# Reading a nanobody interface, one mutation at a time

## The two partners

The target is an RNA-binding protein from the bacterial division TA06; the sequence shown may be only one domain of it.

Target sequence: MMSPEHIRAILERVVKGLDLERGMREQGAVLSWDEVVGERVACCTRAVAIRRSVLFVEVESSAWMHELVFLKPMIVKRLNERLGAGTVRDIVFSVVKRSWTGEGVNRV

The binder is a nanobody, a single antibody domain that reaches its target mainly through three loops, CDR1, CDR2 and CDR3.

Starting nanobody: QVQLVESGGGLVRTGGSLRLSCAASGSISNILFMKWYRQAPGLQREWIATIRKTGSTSYASSVEGRFTGSRENEETVYLYLNNLEPEDTAVYYCEVFLEENFRSYWGQGTQVTVSS

Folding the sequences together gives this model.
Amino acid sequence: MMSPEHIRAILERVVKGLDLERGMREQGAVLSWDEVVGERVACCTRAVAIRRSVLFVEVESSAWMHELVFLKPMIVKRLNERLGAGTVRDIVFSVVKRSWTGEGVNRV
Amino acid sequence: QVQLVESGGGLVRTGGSLRLSCAASGSISNILFMKWYRQAPGLQREWIATIRKTGSTSYASSVEGRFTGSRENEETVYLYLNNLEPEDTAVYYCEVFLEENFRSYWGQGTQVTVSS
Repeated sequence: MMSPEHIRAILERVVKGLDLERGMREQGAVLSWDEVVGERVACCTRAVAIRRSVLFVEVESSAWMHELVFLKPMIVKRLNERLGAGTVRDIVFSVVKRSWTGEGVNRV
Repeated sequence: QVQLVESGGGLVRTGGSLRLSCAASGSISNILFMKWYRQAPGLQREWIATIRKTGSTSYASSVEGRFTGSRENEETVYLYLNNLEPEDTAVYYCEVFLEENFRSYWGQGTQVTVSS
């Protein structure tokens, strides 16, 4: 018979392993954003962080944010298909002033 | 697979009007937006209008009140150019963004020339 302390140690190792796997999958969302959303969206956005399964994405304009709100469910689906179910729960967009690769003519 | 054709450009006098059209063909579904741009010689391409699948529209300040975009059907949009000025002279381009594959498609443009 395994002792209660031995059982607890085994469970703790399993939980830690699962946490590490989730953490790696979550970071995959940041790294794979460009591939998942494609060149047209990628030029005007940047995935910057993920916390508690919420992906934070900077966007060049409020008009692009409006367009991306419509795409959000499909983007989440594509990210989770690539990374594992439940990896991303939501995406939060923020407009950030910076030099963007999609710059040039008037963006809205 | 997707083809866009802009048309309706031409030569018009100051104060005149034109209707541009952008027609998409091929394997098209779920257009998220269609946008109009223009490019004058030696200048950067300028965004001028967005027509979204919701029906909402947005315009650049340089053309607001003079240009009107509308969606005729799932494959065709128009841009009505009114009170044209010489500085509106440019090649006008249409962009279509498809929701299903996250890709944009562009036409080759239609020339608009506004004479004094």

Residue numbers simply count along each chain, so they will not match standard antibody numbering. Every structure and every outcome here was computed from modelled complexes, not measured. Whether any of these nanobodies really binds is unknown.

## The site

The starting nanobody was modelled against a largely helical face of the target. Part of that face is greasy: V37, V41, F70, L71, M74 and I75. Around it sit charged or polar residues, notably R40, H66, E67 and R78, and a loop adds V105 and V108.

On the binder, CDR1 placed L32 against F70 and L71, F33 against E67, and K35 in a salt bridge with E67, though close to the like-charged R40. From CDR2, R52 reached H66 and E67. CDR3 set E95 against R40 and pushed F97 and F102 into the greasy part. The framework helped too, with Y37 hydrogen-bonding to R40.

Each trial changed the best design so far, which I call the parent sequence. A mutation was carried forward only if it improved on that parent.

## CDR1 and CDR2 near H66, E67 and F70

Trial 1 was F33W, in CDR1. The modelled interaction got much weaker, and the parent sequence stayed as it was. F33 had rested against the target's E67; with tryptophan, the model found no placement it could trust. The larger ring system may simply have been too big for the space.

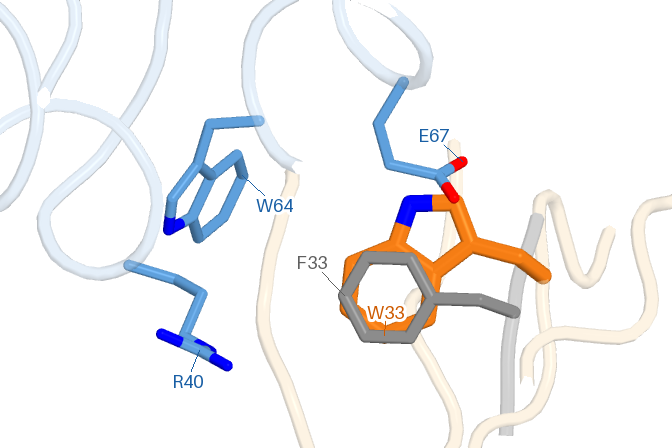
Close-up of F33W, with the old side chain gray, the new one orange and the target's R40, W64 and E67 blue. Each close-up shows one of several predicted models, with close polar atoms joined by dashes; the discussion ignores those that don't recur across predictions.

Trial 2 moved to CDR2 with S56R. The modelled interaction got weaker, so serine stayed. S56 had no steady contact with the target, and the arginine version had no reliable pose to inspect. The contacts therefore don't explain the loss.

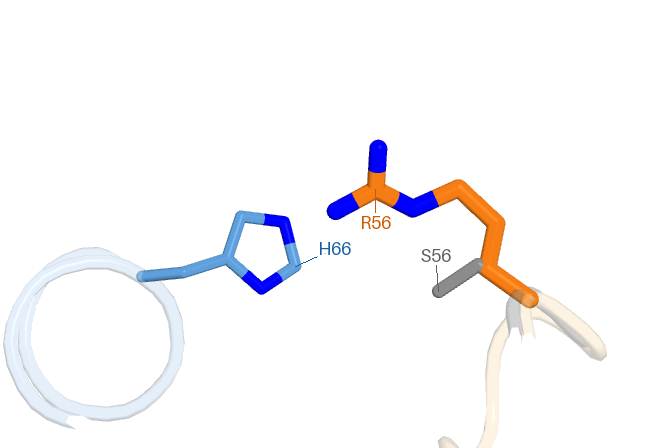
Close-up of S56R, laid onto the earlier design's pose, with the target's H66.

Trial 3 paired F33G with E99D, the second in CDR3. The modelled interaction became much weaker, and neither mutation was kept. F33 had touched E67, and E99 had lain against M74. Glycine has no side chain to replace the phenylalanine ring, which may have contributed, but the pair can't be separated.

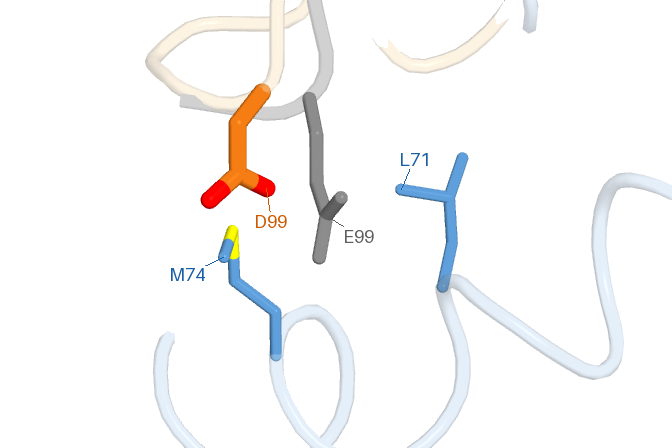
Close-up of E99D, laid onto the earlier design's pose, with the target's L71 and M74.

Trial 4 changed two CDR1 neighbors, L32G and F33M. Again the modelled interaction was much weaker, and the parent sequence was retained. L32 had covered F70 and L71, while F33 sat on E67. Losing the leucine side chain probably exposed some of that greasy surface, though F33M may share the blame.

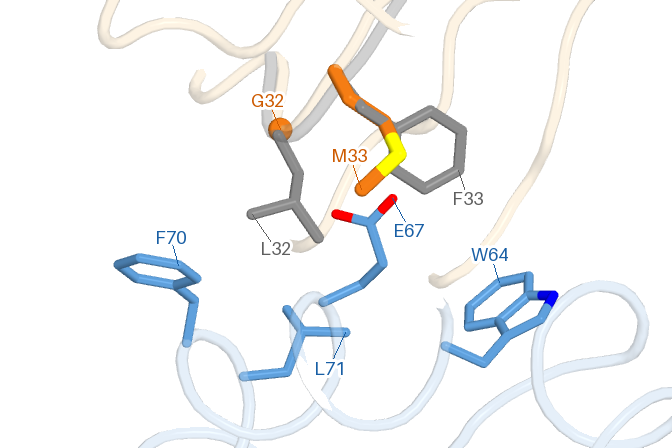
Close-up of L32G and F33M, laid onto the earlier design's pose, with the target's W64, E67, F70 and L71.

Trial 5 combined R52Y in CDR2 with E99L in CDR3. This pair left the modelled interaction much weaker and was dropped. R52 had made a salt bridge with E67 and a hydrogen bond to H66; E99 had touched M74. Tyrosine carries no positive charge to answer E67, a plausible part of the loss.

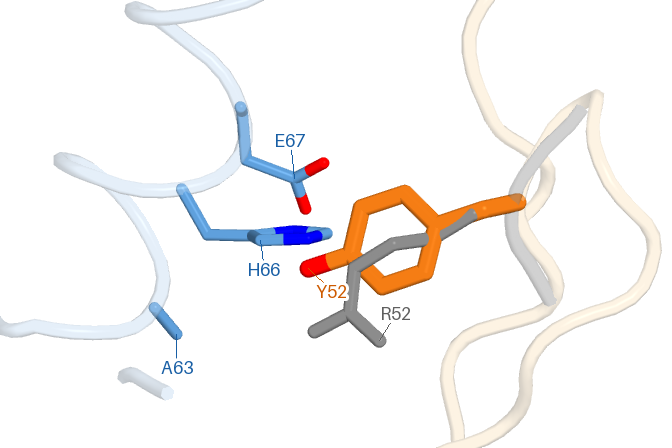
Close-up of R52Y, laid onto the earlier design's pose, with the target's A63, H66 and E67.

## CDR3 along R40 and the greasy surface

Trial 6 made four mutations: R52P and T57V in CDR2, F97T and N101G in CDR3. The modelled interaction got much weaker, and all four were discarded. R52 had engaged H66 and E67, and F97 had covered R40, V41 and L71. T57 had no steady contact, and N101 only grazed R78. Removing both the charge at 52 and the ring at 97 likely hurt, but the trial can't divide the damage.

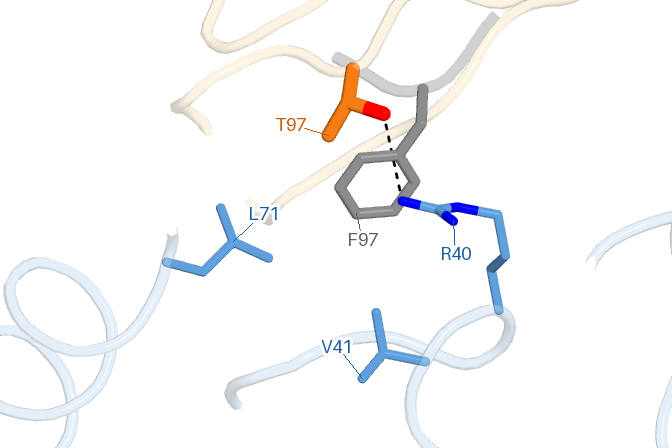
Close-up of F97T, with the target's R40, V41 and L71.

Trial 7 was a single mutation, E95P. It made the modelled interaction much weaker, so glutamate remained. E95 had formed a salt bridge with the target's R40. Proline is uncharged and can't replace that pairing, which fits the result.

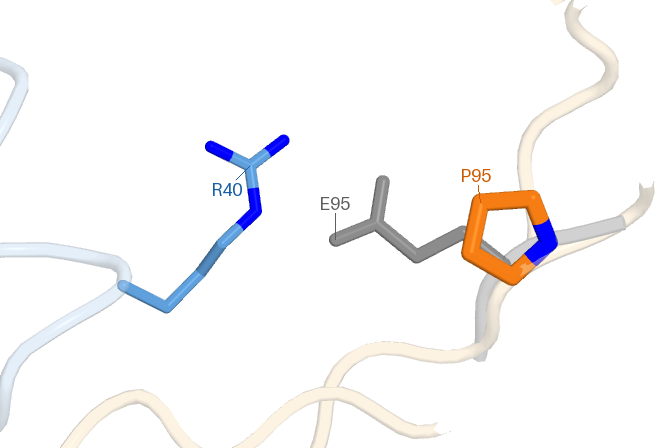
Close-up of E95P, laid onto the earlier design's pose, with the target's R40.

Trial 8 joined T54I in CDR2 to E95Y in CDR3. The outcome was another much weaker modelled interaction, and the parent sequence stood. T54 had touched F70, and E95 had paired with R40. Tyrosine, like proline, lacks the negative charge, though T54I could also have contributed.

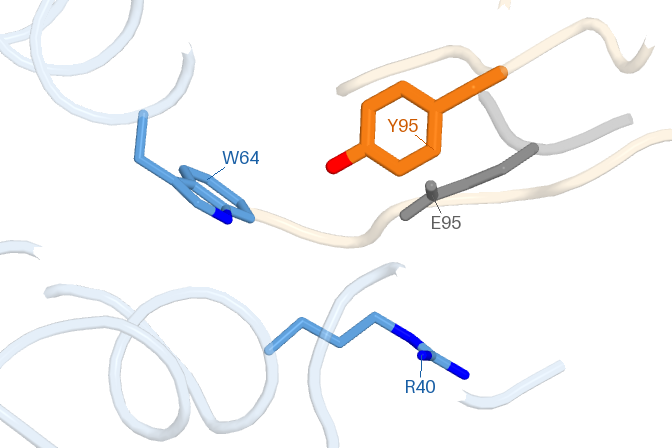
Close-up of E95Y, with the target's R40 and W64.

Trial 9 was F102M. Here the modelled interaction got stronger, and F102M became part of the parent sequence. Methionine covered the same target residues as phenylalanine had: V37, L71, M74, I75 and R78. Elsewhere, E99 lost its contact with M74. Methionine is also greasy, which fits its being accepted, but the contacts don't explain the gain.

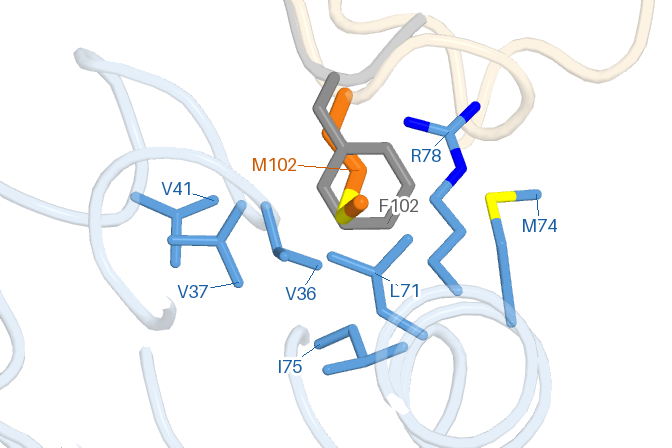
Close-up of F102M, with the target's V36, V37, V41, L71, M74, I75 and R78.

## CDR1 and CDR2 beside E67 and V108

Trial 10 was K35T in CDR1. The modelled interaction got much weaker, and lysine stayed. In this parent, the K35 side chain hydrogen-bonded to the backbone of the target's V108, while still sitting near the like-charged R40. Threonine is shorter and uncharged, so it probably couldn't do lysine's job.

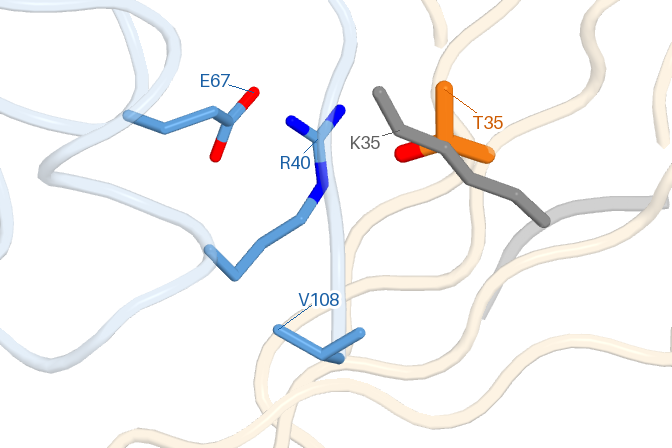
Close-up of K35T, with the target's R40, E67 and V108.

Trial 11 brought F33Q together with E100D in CDR3. The modelled interaction was much weaker, and both were rejected. F33 had been lying against W64 and E67, and the backbone of E100 had hydrogen-bonded to R78. Glutamine gives up the aromatic ring beside W64, one possible cause, but E100D came with it.

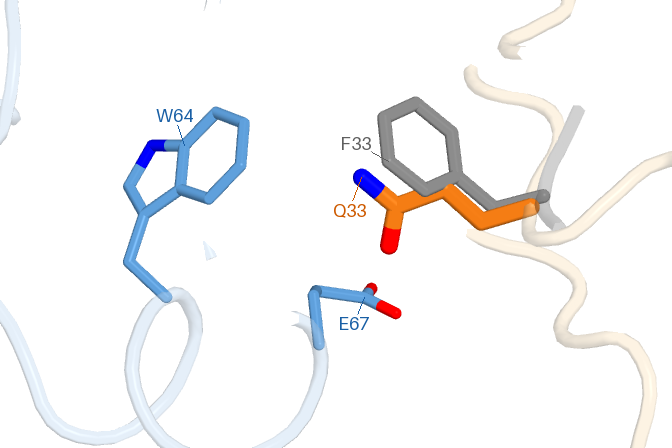
Close-up of F33Q, laid onto the earlier design's pose, with the target's W64 and E67.

Trial 12 was S58T in CDR2. The modelled interaction was essentially unchanged, and serine was kept. Neither residue made a steady contact with the target. A small polar side chain had replaced another, so little difference is unsurprising.

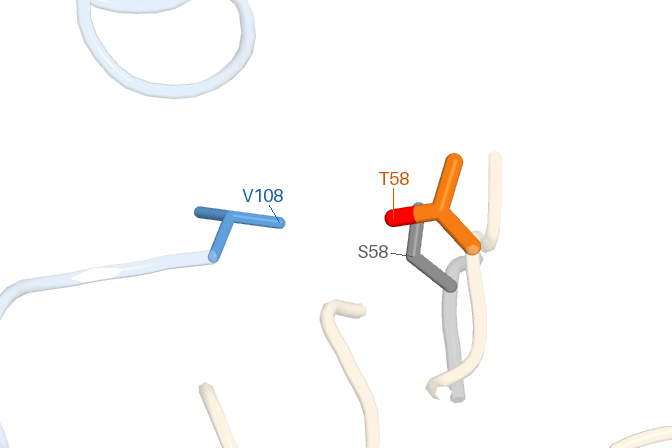
Close-up of S58T, with the target's V108.

Trial 13 was K35R. This time the modelled interaction got stronger, and arginine entered the parent sequence. R35 made a salt bridge with E67, lay against W64, and hydrogen-bonded through its side chain to the backbone of A63 instead of V108. It remained near R40. R52 also gained a hydrogen bond to H66, while T54 lost F70 and E99 lost L71. Arginine's broad charged group may serve E67 and W64 together better than lysine's.

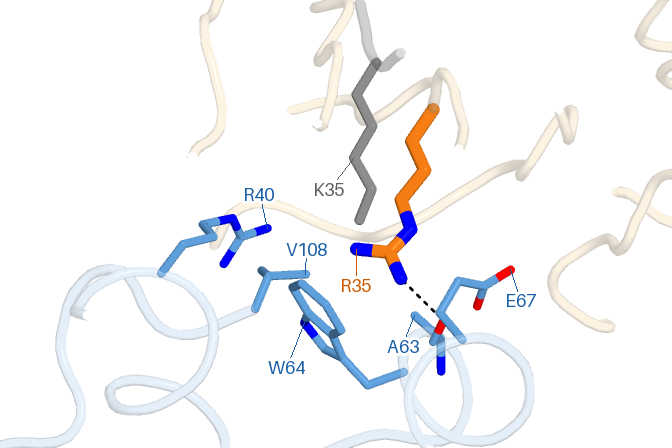
Close-up of K35R, with the target's R40, A63, W64, E67 and V108.

Trial 14 combined S58L with M102F, restoring the original phenylalanine at 102. The modelled interaction got stronger, and both mutations were carried forward. L58 now touched H66, where serine had touched nothing steadily. F102 kept methionine's partners and added V41 and R78. T50 gained E67, and R52 exchanged its contacts with H66 for one with F70; L32 lost F70. Extra nonpolar surface at both positions may have helped, but their shares are unknown.

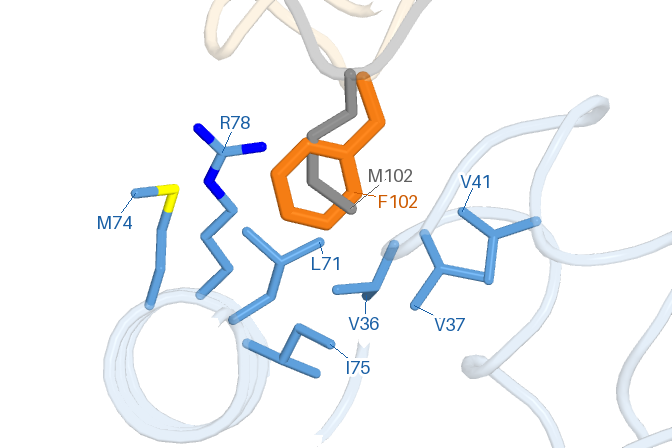
Close-up of M102F, with the target's V36, V37, V41, L71, M74, I75 and R78.

## The three loops in combination

Trial 15 changed four residues: L32Y, R35I, R52D and F102Y. The modelled interaction became much weaker, and none was kept. In the parent, L32 touched L71, R35 lay on W64, R52 paired with E67, and F102 covered the greasy patch. R52D would set an acid against the acidic E67, a likely problem, though any of the four could have mattered.

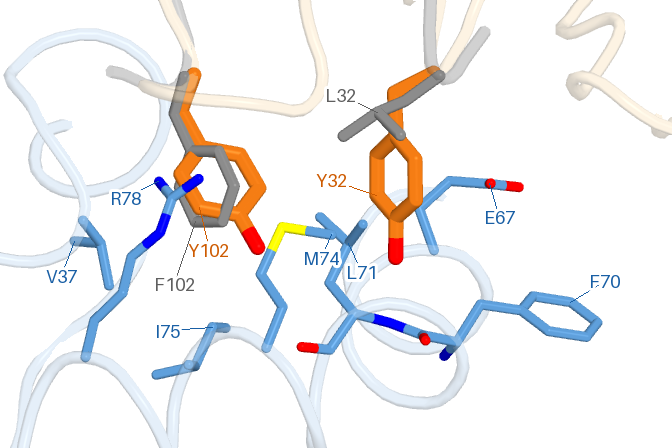
Close-up of L32Y and F102Y, laid onto the earlier design's pose, with the target's V37, E67, F70, L71, M74, I75 and R78.

Trial 16 paired R35K with F97R. The modelled interaction got much weaker, so the parent sequence was unchanged. R35 had rested on W64, and F97 had covered R40, V41, W64 and L71. Arginine at 97 would bring another positive charge toward R40, which may be why the pair did poorly.

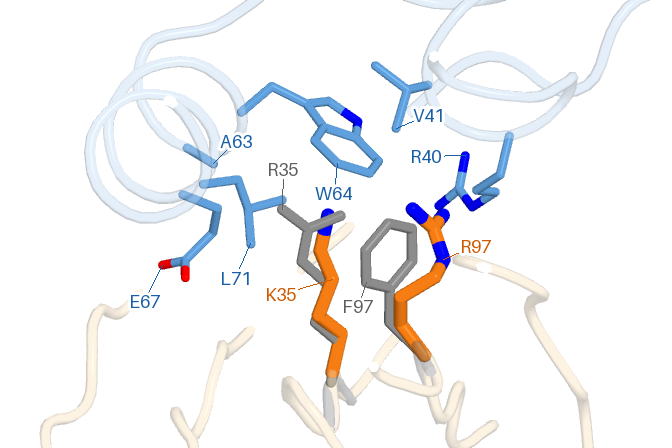
Close-up of R35K and F97R, laid onto the earlier design's pose, with the target's R40, V41, A63, W64, E67 and L71.

Trial 17 was F33L alone. It left the modelled interaction much weaker and was not adopted. L33 kept E67 and gained F70 but lost W64. L32 picked up M74, T54 picked up F70, and R52 stopped resting against E67. With gains and losses this mixed, the contacts don't account for so large a drop.

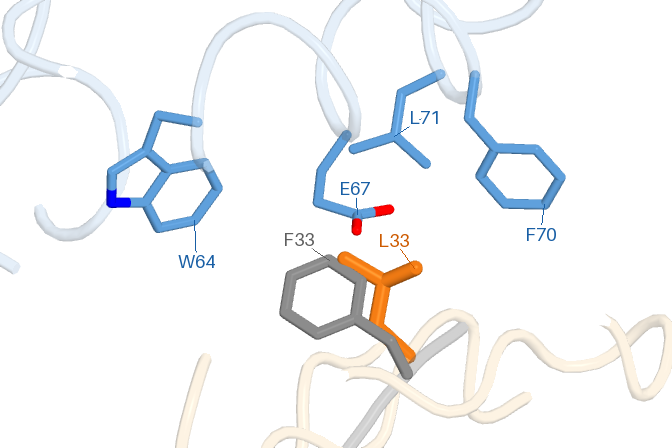
Close-up of F33L, with the target's W64, E67, F70 and L71.

Trial 18 used F33L again, now with M34F, K53Y and F97L. The modelled interaction got stronger, and all four joined the parent sequence. L33 made the same contacts as in the previous trial. F34 still had no steady contact, Y53 newly met F70, and L97 kept only R40 from F97's former partners. E95 also rested against R40. An aromatic pairing of Y53 with F70 may have helped, but no trial isolated which companion made F33L acceptable.

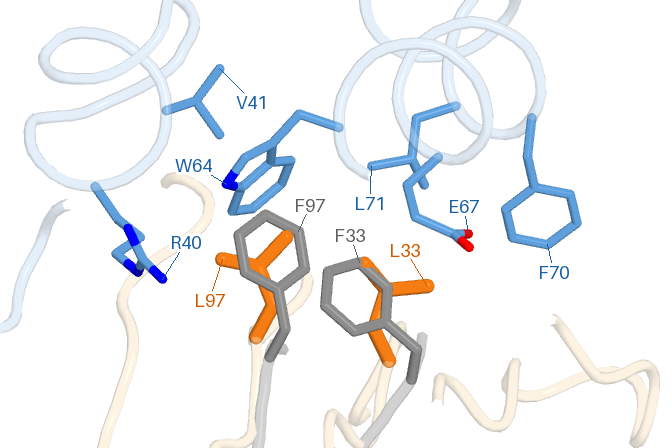
Close-up of F33L and F97L, with the target's R40, V41, W64, E67, F70 and L71.

Trial 19 combined R52Y, L58T, E99L and N101D. The modelled interaction got much weaker, and the parent sequence stayed in place. R52 had paired with E67 and touched F70; L58 had covered H66. E99 had met M74 and hydrogen-bonded through its backbone to R78, while N101 made only glancing contact. Losing the charge opposite E67 is again a reasonable suspect, not a proven one.

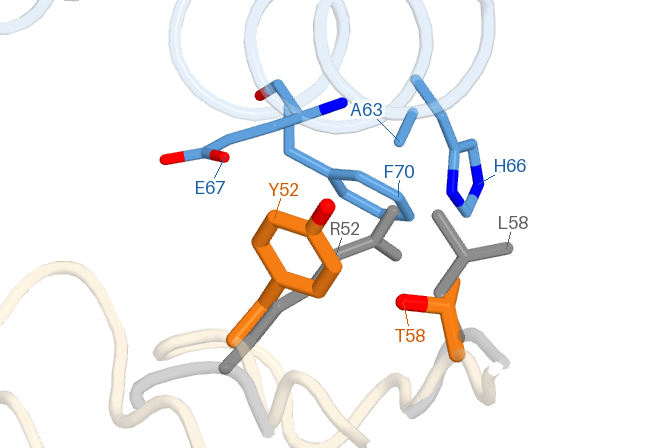
Close-up of R52Y and L58T, with the target's A63, H66, E67 and F70.

The best design was therefore the one from trial 18. It differed from the start by F33L, M34F, K35R, K53Y, S58L and F97L, and its modelled interaction was much stronger than the starting nanobody's.

Best nanobody: QVQLVESGGGLVRTGGSLRLSCAASGSISNILLFRWYRQAPGLQREWIATIRYTGSTLYASSVEGRFTGSRENEETVYLYLNNLEPEDTAVYYCEVLLEENFRSYWGQGTQVTVSS

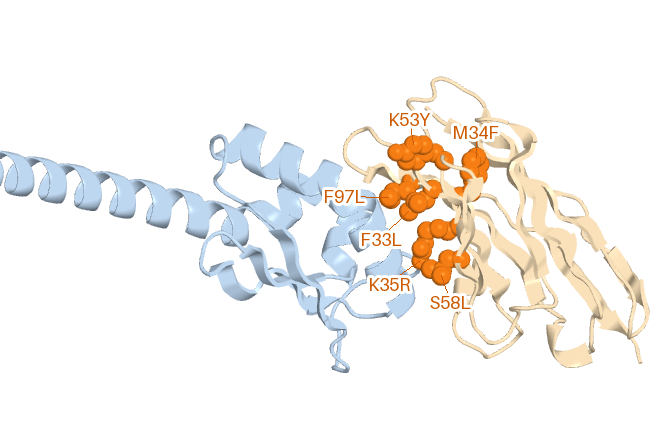
The whole final complex, with the target pale blue, the binder pale orange and the side chains that differ from the start shown as orange spheres.

## What this target wants from a binder

The predictions favor matching charge around the rim and greasy side chains at the center. The clearest charge lessons are at two positions. E95 faces R40, and both replacements without its negative charge did much worse, one of them on its own. Position 35 favors a long, positive side chain: arginine beat lysine, and threonine alone was much worse, even though R40 sits nearby. R52 probably matters for E67 as well, since every trial that replaced it fell sharply, but always alongside other mutations.

Position 102 favors a large nonpolar residue over V37, L71, M74 and I75. Methionine and phenylalanine both worked, and their order is unsettled because phenylalanine returned together with S58L. Position 58 tolerated serine or threonine equally, while leucine against H66 came with a gain it shared with M102F. Leucine at 32 is worth keeping, though its replacements were never tested alone.

Position 33 needs the most care. Tryptophan alone and leucine alone were both much worse, yet leucine was part of a better design once M34F, K53Y and F97L came with it. At 97, phenylalanine and leucine both appeared in strong designs, while threonine and arginine appeared only in poor combinations.

What to avoid, then, is losing the charges that face R40 and E67, adding positive charge toward R40 at 97, and assuming that a silent position is free: S56 touched nothing steadily, yet S56R was still predicted to be worse.